# Mutating a minibinder against a Bacillota RNA helicase

The target, from a Bacillota RNA helicase: MFTVKIMNEFIHSPLWIYDEDSIIDEPEFIANDARLQDLCNKVENMFSSYYEFDSHNEPCWFNHEKEKAEKNIMLKLISCIKERLAEINDGNFVVEDLETERLKNL

The starting minibinder, 94 residues long: GVKIYIYQKDSNGNIKEVSEDELSDFEKKLVEIAKEYAKYLPDGTIIDIPVLDDDKDEIIDVSIQILKLREPLIIVIVVVPGNLIIIIKIIIKN

Modelled complex:
Amino acid sequence: MFTVKIMNEFIHSPLWIYDEDSIIDEPEFIANDARLQDLCNKVENMFSSYYEFDSHNEPCWFNHEKEKAEKNIMLKLISCIKERLAEINDGNFVVEDLETERLKNL
Amino acid sequence: GVKIYIYQKDSNGNIKEVSEDELSDFEKKLVEIAKEYAKYLPDGTIIDIPVLDDDKDEIIDVSIQILKLREPLIIVIVVVPGNLIIIIKIIIKN
Repeated sequence: MFTVKIMNEFIHSPLWIYDEDSIIDEPEFIANDARLQDLCNKVENMFSSYYEFDSHNEPCWFNHEKEKAEKNIMLKLISCIKERLAEINDGNFVVEDLETERLKNL
Repeated sequence: GVKIYIYQKDSNGNIKEVSEDELSDFEKKLVEIAKEYAKYLPDGTIIDIPVLDDDKDEIIDVSIQILKLREPLIIVIVVVPGNLIIIIKIIIKN
């Protein structure tokens, strides 16, 4: 039993796979699921676009207003990811969603 | 353990993963500095440091920013004059 944590971070899939407290590589059935990976790539690209470089007198600057403006799109993508995860889960993992409530409160 | 990924951002805005074999000696030096700074400097640190580029026999002032994001992710941004941005992604695996 492993944990699929949904957590948006810069240039990383929103899926973080844990065996107990250890991060592991994505299992093949997740890594090779085309629908799930397409959704995850969209989330990764969208979230990574909130980081601006050599901007606002900083090497890297996070655009909070853009994230807030786009939160409903992101909420839909996360919902779709959760639906696809539920479809492929044969009791092998639990999902820990760190994004839905955070995004709602933006 | 740690996994380290290195990316370069070109002047067109494209971010590409690079292997250590693709880095110049100067760029390798910057990556080693970034890895050390990530260990000891707090989230949000921005520091300008002089670094010797042996190939050019020049001192280059680079800007380094530490982003300690949600566990397990650390990002170090290195800005080099002349439109080179190096991004070091550090994932801490327990």

The binder's sheet lay across target F10, I11, F53, P59 and C60, with target W16 and I23 to one side. Around this nonpolar surface sat the target's acidic E9, D25, E58 and E99. All structures and outcomes here were computed, and none was tested experimentally. Mutations always refer to the binder, and each candidate was compared with its parent, the best design up to that point.

## Y40E+E71G

Y40E+E71G was predicted to bind better and became the parent. Position 40, in the helix, made no steady target contact, and loop position 71 only grazed target M7 and Y18 before and after. Binder I15 and V79 gained packing on target F10 and D54 respectively, while other contacts with target C60 and W16 lapsed. Glycine may have eased the turn or removed an unwelcome charge near an acidic surface, but the contacts gave no clear explanation.

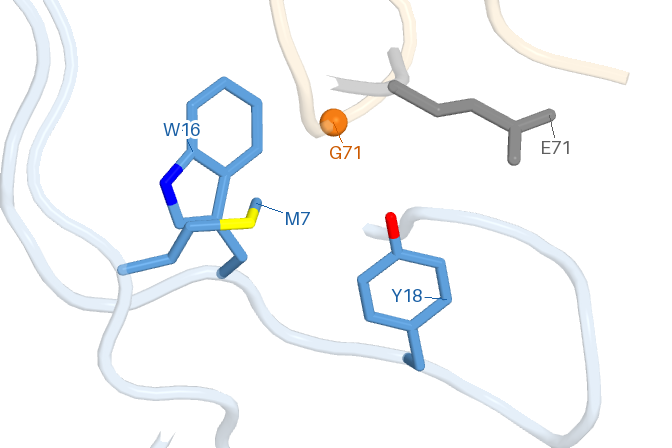
E71G near target M7, W16 and Y18, with the old side chain gray, the new one orange and target residues blue. Throughout, dashed lines are the polar contacts of just the one model drawn; the discussion ignores those that don't recur across predictions.

## Q65E+G71M+K89L+K93Q

With Q65E+G71M+K89L+K93Q, predicted binding was greatly reduced, and no reliable pose emerged. In the parent, binder Q65 and K89 had hydrogen-bonded to the backbone of target C60 and I11 respectively, and binder K93 had paired with target D25. Losing both lysines while adding an acid probably suited this acidic site poorly.

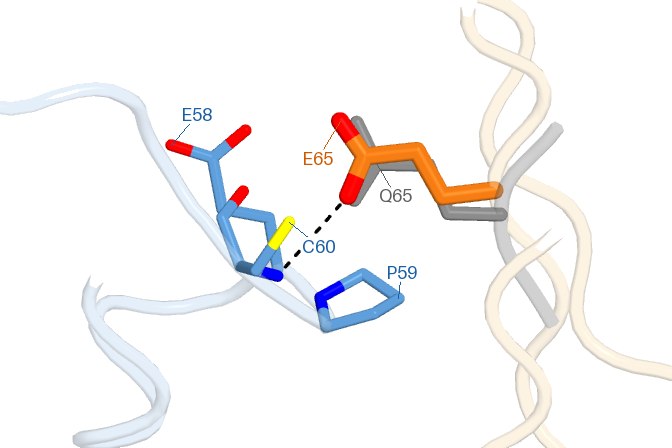
Q65E with target E58, P59 and C60.

## K9R+I15L+R70I+I85L

K9R+I15L+R70I+I85L was predicted to bind far worse. Binder R70, on strand 4, had formed salt bridges with target E9 and E99 and a hydrogen bond to the backbone of target N8. Isoleucine kept only the packing on target M7 and the main-chain bond to target E9. Both new leucines preserved their contacts, while binder R9 loosened from target F53. The lost polar network seemed the likeliest cause.

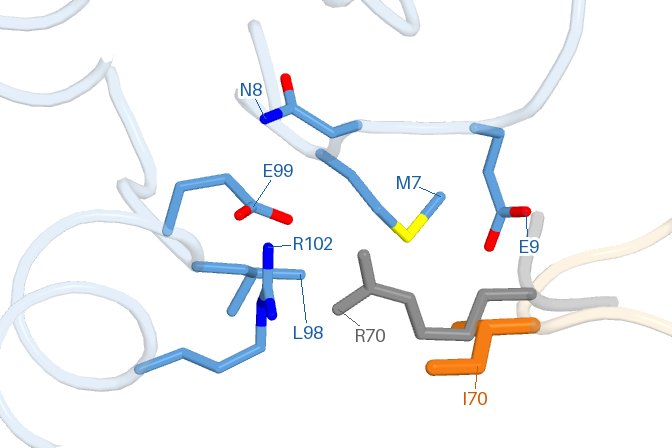
R70I with target M7, N8, E9, L98, E99 and R102.

## Q65N+I91Y

Predicted binding was reduced by Q65N+I91Y. On strand 4, the shorter asparagine still lay against target P59 but lost both packing and hydrogen bonding with target C60. On strand 6, tyrosine reached target W16 and I23, where isoleucine had only brushed target H12. The added aromatic contact apparently did not offset the losses.

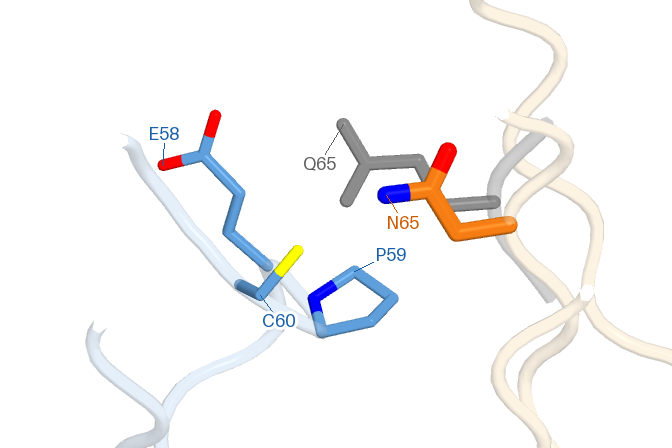
Q65N beside target E58, P59 and C60.

## Q65D+I75Y+I77G+N94L

Q65D+I75Y+I77G+N94L was predicted to bind much worse and could not be placed with confidence. On strand 5, binder I75 had rested on target F10, and I77 on target F53, P59 and C60. Glycine removed a central side chain and is a poor strand former, tyrosine added bulk, and aspartate brought charge near target E58. Any of these could have contributed.

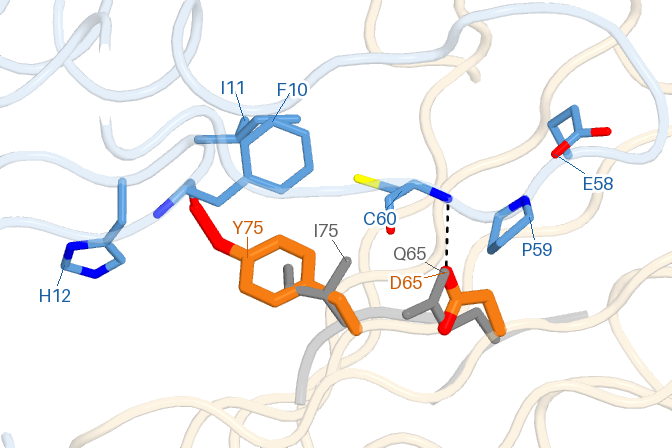
Q65D and I75Y with target F10, I11, H12, E58, P59 and C60.

## Q65N+R70E+P72Q+I87S

For Q65N+R70E+P72Q+I87S, predicted binding was sharply reduced and the binder adopted a different pose. Positions 70 and 72 lost steady contact, and 65 left target P59 and C60. Binder S87 hydrogen-bonded to target E9, where isoleucine had covered target F10 and F53. Charge reversal at 70 and a smaller, polar residue at 87 plausibly undermined the original arrangement.

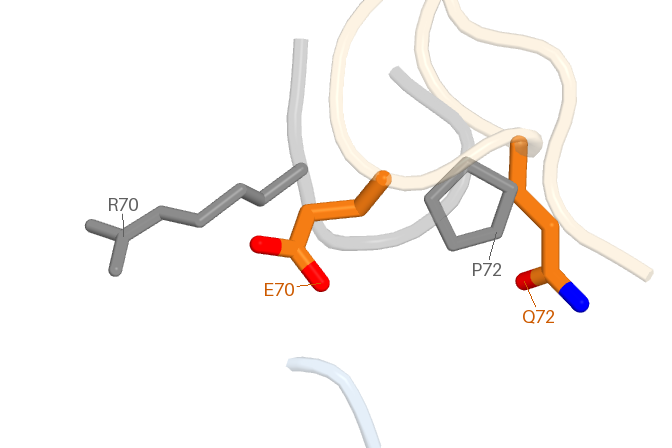
R70E and P72Q, with the old binder laid onto the new pose and no target residue close enough to draw.

## L69F+L73F

L69F+L73F was predicted to bind far worse. Both phenylalanines, on strands 4 and 5, kept the leucines' contacts, with target E9 for both and target W16 for 73, and binder F69 also reached target Y51. However, binder R70 lost its main-chain bond to target E9, and binder K89 stopped packing on target I11. The rings may have displaced their neighbors.

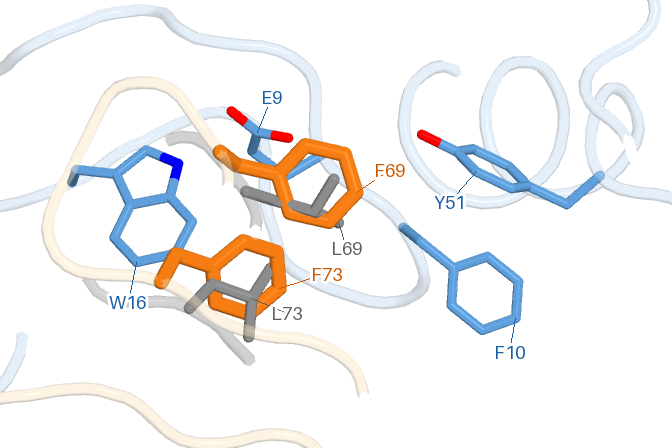
L73F and L69F among target E9, F10, W16 and Y51.

## K89D+N94D

K89D+N94D greatly reduced predicted binding. On strand 6, lysine had lain along target I11 and donated a hydrogen bond to its backbone. Aspartate, short and unable to donate that bond, made only glancing contact. The binder's terminal D94 gained a hydrogen bond to target S22, apparently too little to compensate.

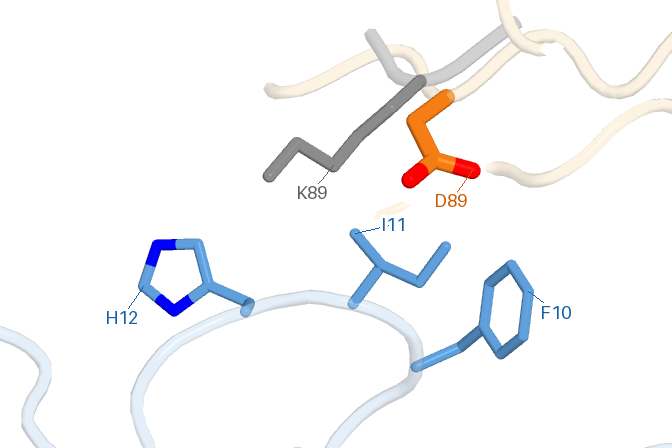
K89D near target F10, I11 and H12.

## I64M+Q65V

With I64M+Q65V, predicted binding was essentially unchanged, and the parent was kept. Position 64 gave up a marginal contact with target P59. Binder V65 lost the hydrogen bond but, unlike asparagine earlier, still packed on both target P59 and C60. This suggested that covering those residues mattered more than the bond.

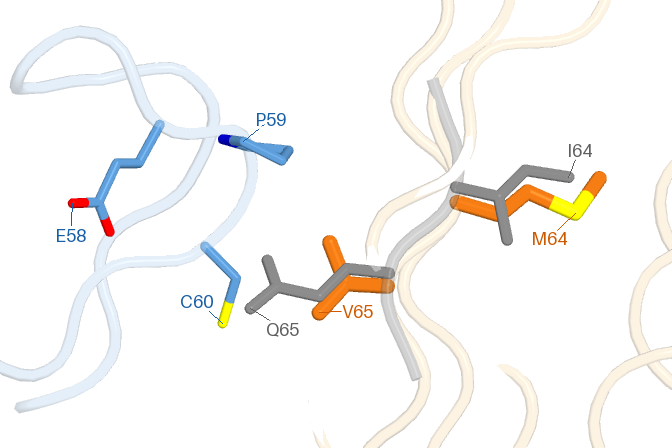
Q65V and I64M beside target E58, P59 and C60.

## I46H+I85Y

I46H+I85Y was predicted to bind about as well as the parent, which stayed in place. On strand 3, histidine traded packing on target E58 for a hydrogen bond and remained against target P59. Binder Y85 kept target F53 and added P59. Meanwhile, binder I77 came off target F53 and binder I87 off target F10, so gains and losses may have cancelled.

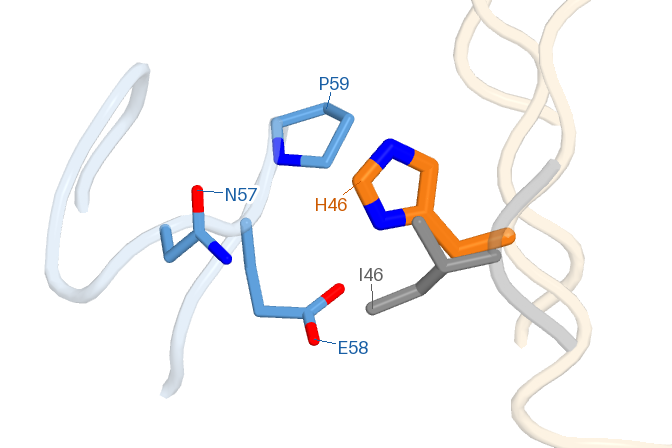
I46H with target N57, E58 and P59.

## Y7F+I15M+R70L+I77L

Predicted binding was much reduced for Y7F+I15M+R70L+I77L. Like isoleucine before it, leucine at 70 lost the salt bridges and the bond to target N8. Binder F7 stayed on target I11, binder M15 shifted from target F10 to I11, and binder L77 let go of target P59. Suspicion again fell on position 70, though not exclusively.

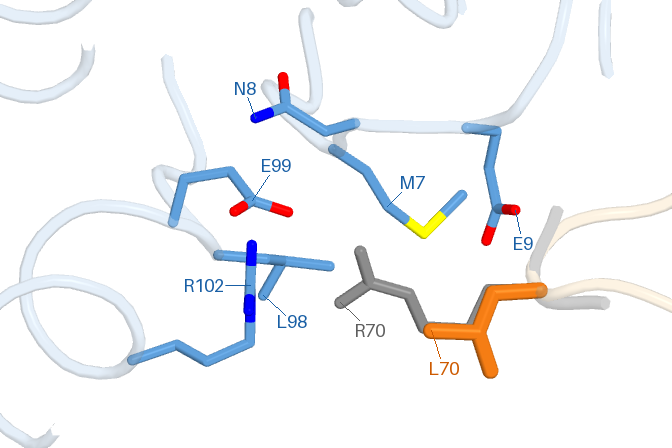
R70L with target M7, N8, E9, L98, E99 and R102.

## L69M+K89E

L69M+K89E was predicted to bind much worse. Methionine kept target E9 and added target Y51. Glutamate, although longer than aspartate, likewise lost the packing and backbone bond at target I11. This suggested that position 89 needed a donor as well as reach, or did not tolerate negative charge.

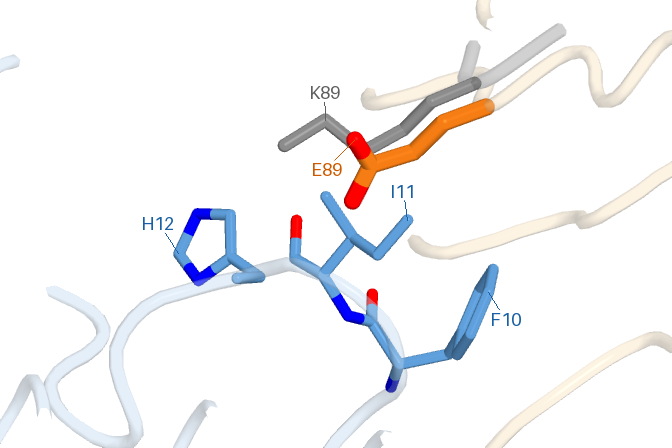
K89E near target F10, I11 and H12.

## L67M+R70V

L67M+R70V strongly reduced predicted binding. On strand 4, methionine kept target Y51 and added C60. Valine retained target M7 and the main-chain bond to target E9, but lost arginine's polar side-chain interactions. Removing a positive charge near target R102 apparently did not make up for them.

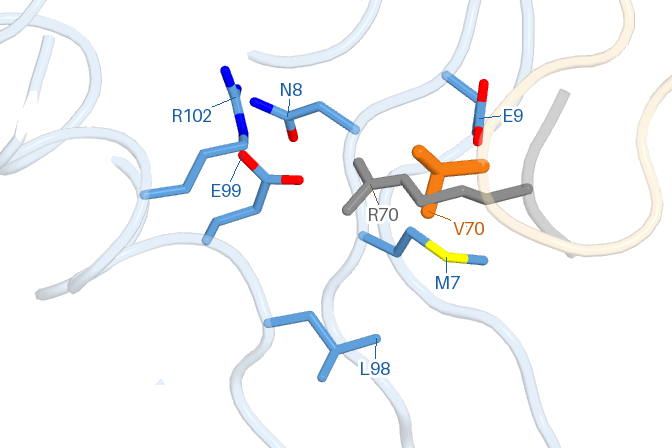
R70V with target M7, N8, E9, L98, E99 and R102.

## Q8L+K9V+K29A+D54P

Q8L+K9V+K29A+D54P was predicted to bind better and became the parent. Only position 9, on strand 1, contacted the target, packing on F53 as either lysine or valine. Elsewhere, binder G71 gained a main-chain bond to target Y18, binder I75 reached target I11, and binder K93 packed on target I23. Valine favors strands and suits an aromatic neighbor, but the other mutations could have helped indirectly.

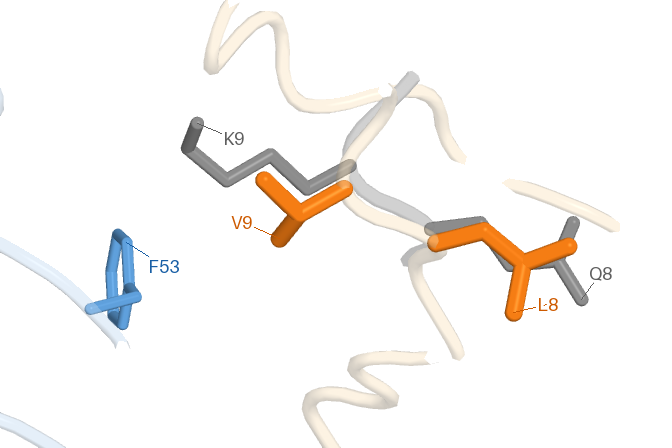
K9V and Q8L with target F53.

## L67R+L73Q

Predicted binding was reduced with L67R+L73Q. Arginine, like leucine, only skimmed target Y51 and C60. Glutamine at 73 exchanged packing on target W16 for a hydrogen bond to the backbone of target F10, and binder K3 lost its salt bridge with target D25. A leucine against the tryptophan may have been worth more than the new bond.

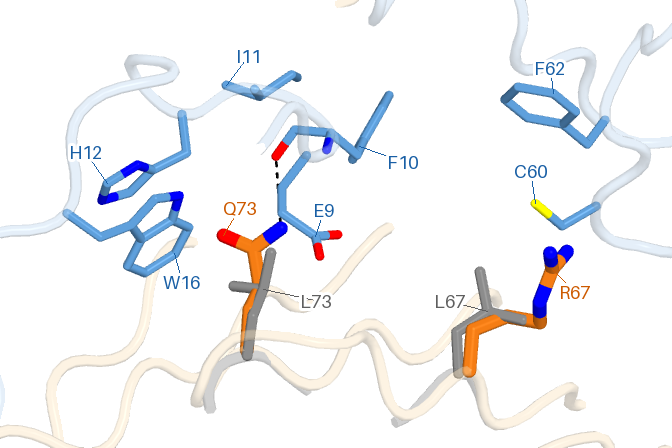
L73Q and L67R with target E9, F10, I11, H12, W16, C60 and F62.

## R70M+G71H+P72T+I87L

R70M+G71H+P72T+I87L was predicted to bind far worse. Methionine packed on target M7 and W16 but kept none of arginine's polar bonds, and histidine lost the main-chain bond to target Y18. Binder T72 and L87 preserved their predecessors' contacts, pointing toward positions 70 and 71.

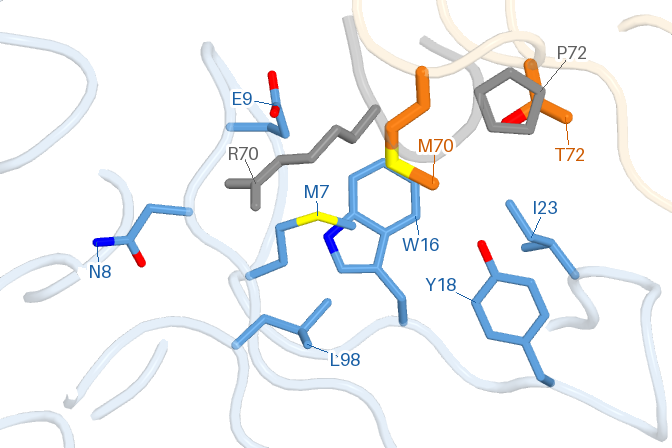
R70M and P72T with target M7, N8, E9, W16, Y18, I23 and L98.

## The final design and what the target wants

The best design carried Y40E+E71G and Q8L+K9V+K29A+D54P. It was predicted to bind far better than the start, with a confidently modelled interface.

Its sequence: GVKIYIYLVDSNGNIKEVSEDELSDFEKALVEIAKEYAKELPDGTIIDIPVLDPDKDEIIDVSIQILKLRGPLIIVIVVVPGNLIIIIKIIIKN

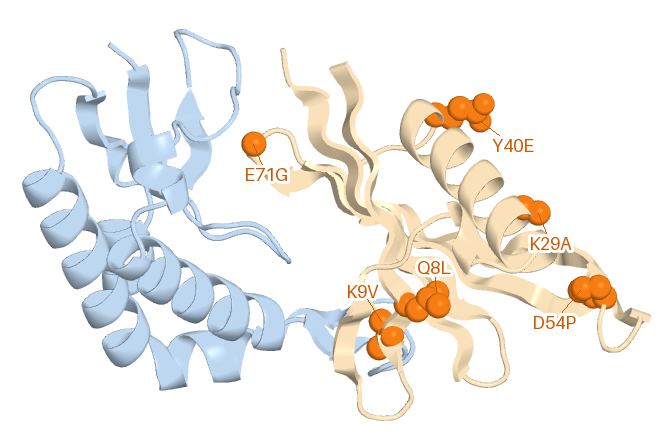
The final complex, with the target pale blue, the binder pale orange and side chains that differ from the start as orange spheres.

The predictions favored an aliphatic sheet face, with binder V9, I15, I75, I77, V79, I85 and I87 covering target F10, I11, F53 and P59, and binder L73 against target W16. They also favored arginine at 70, reaching target N8, E9 and E99, and lysine at 89, bonding to the backbone of target I11. Every candidate that replaced either was predicted to bind far worse, although neither was ever mutated alone.

Glutamine or valine at 65 covered target P59 and C60, and histidine at 46 with tyrosine at 85 was tolerated. Glycine at 71 and valine at 9 came with improved predicted binding, always alongside other mutations. The predictions argued against acids at 65, 70 and 89, paired phenylalanines at 69 and 73, and giving up central hydrophobic side chains. New contacts did not appear to help when they came at the cost of established ones.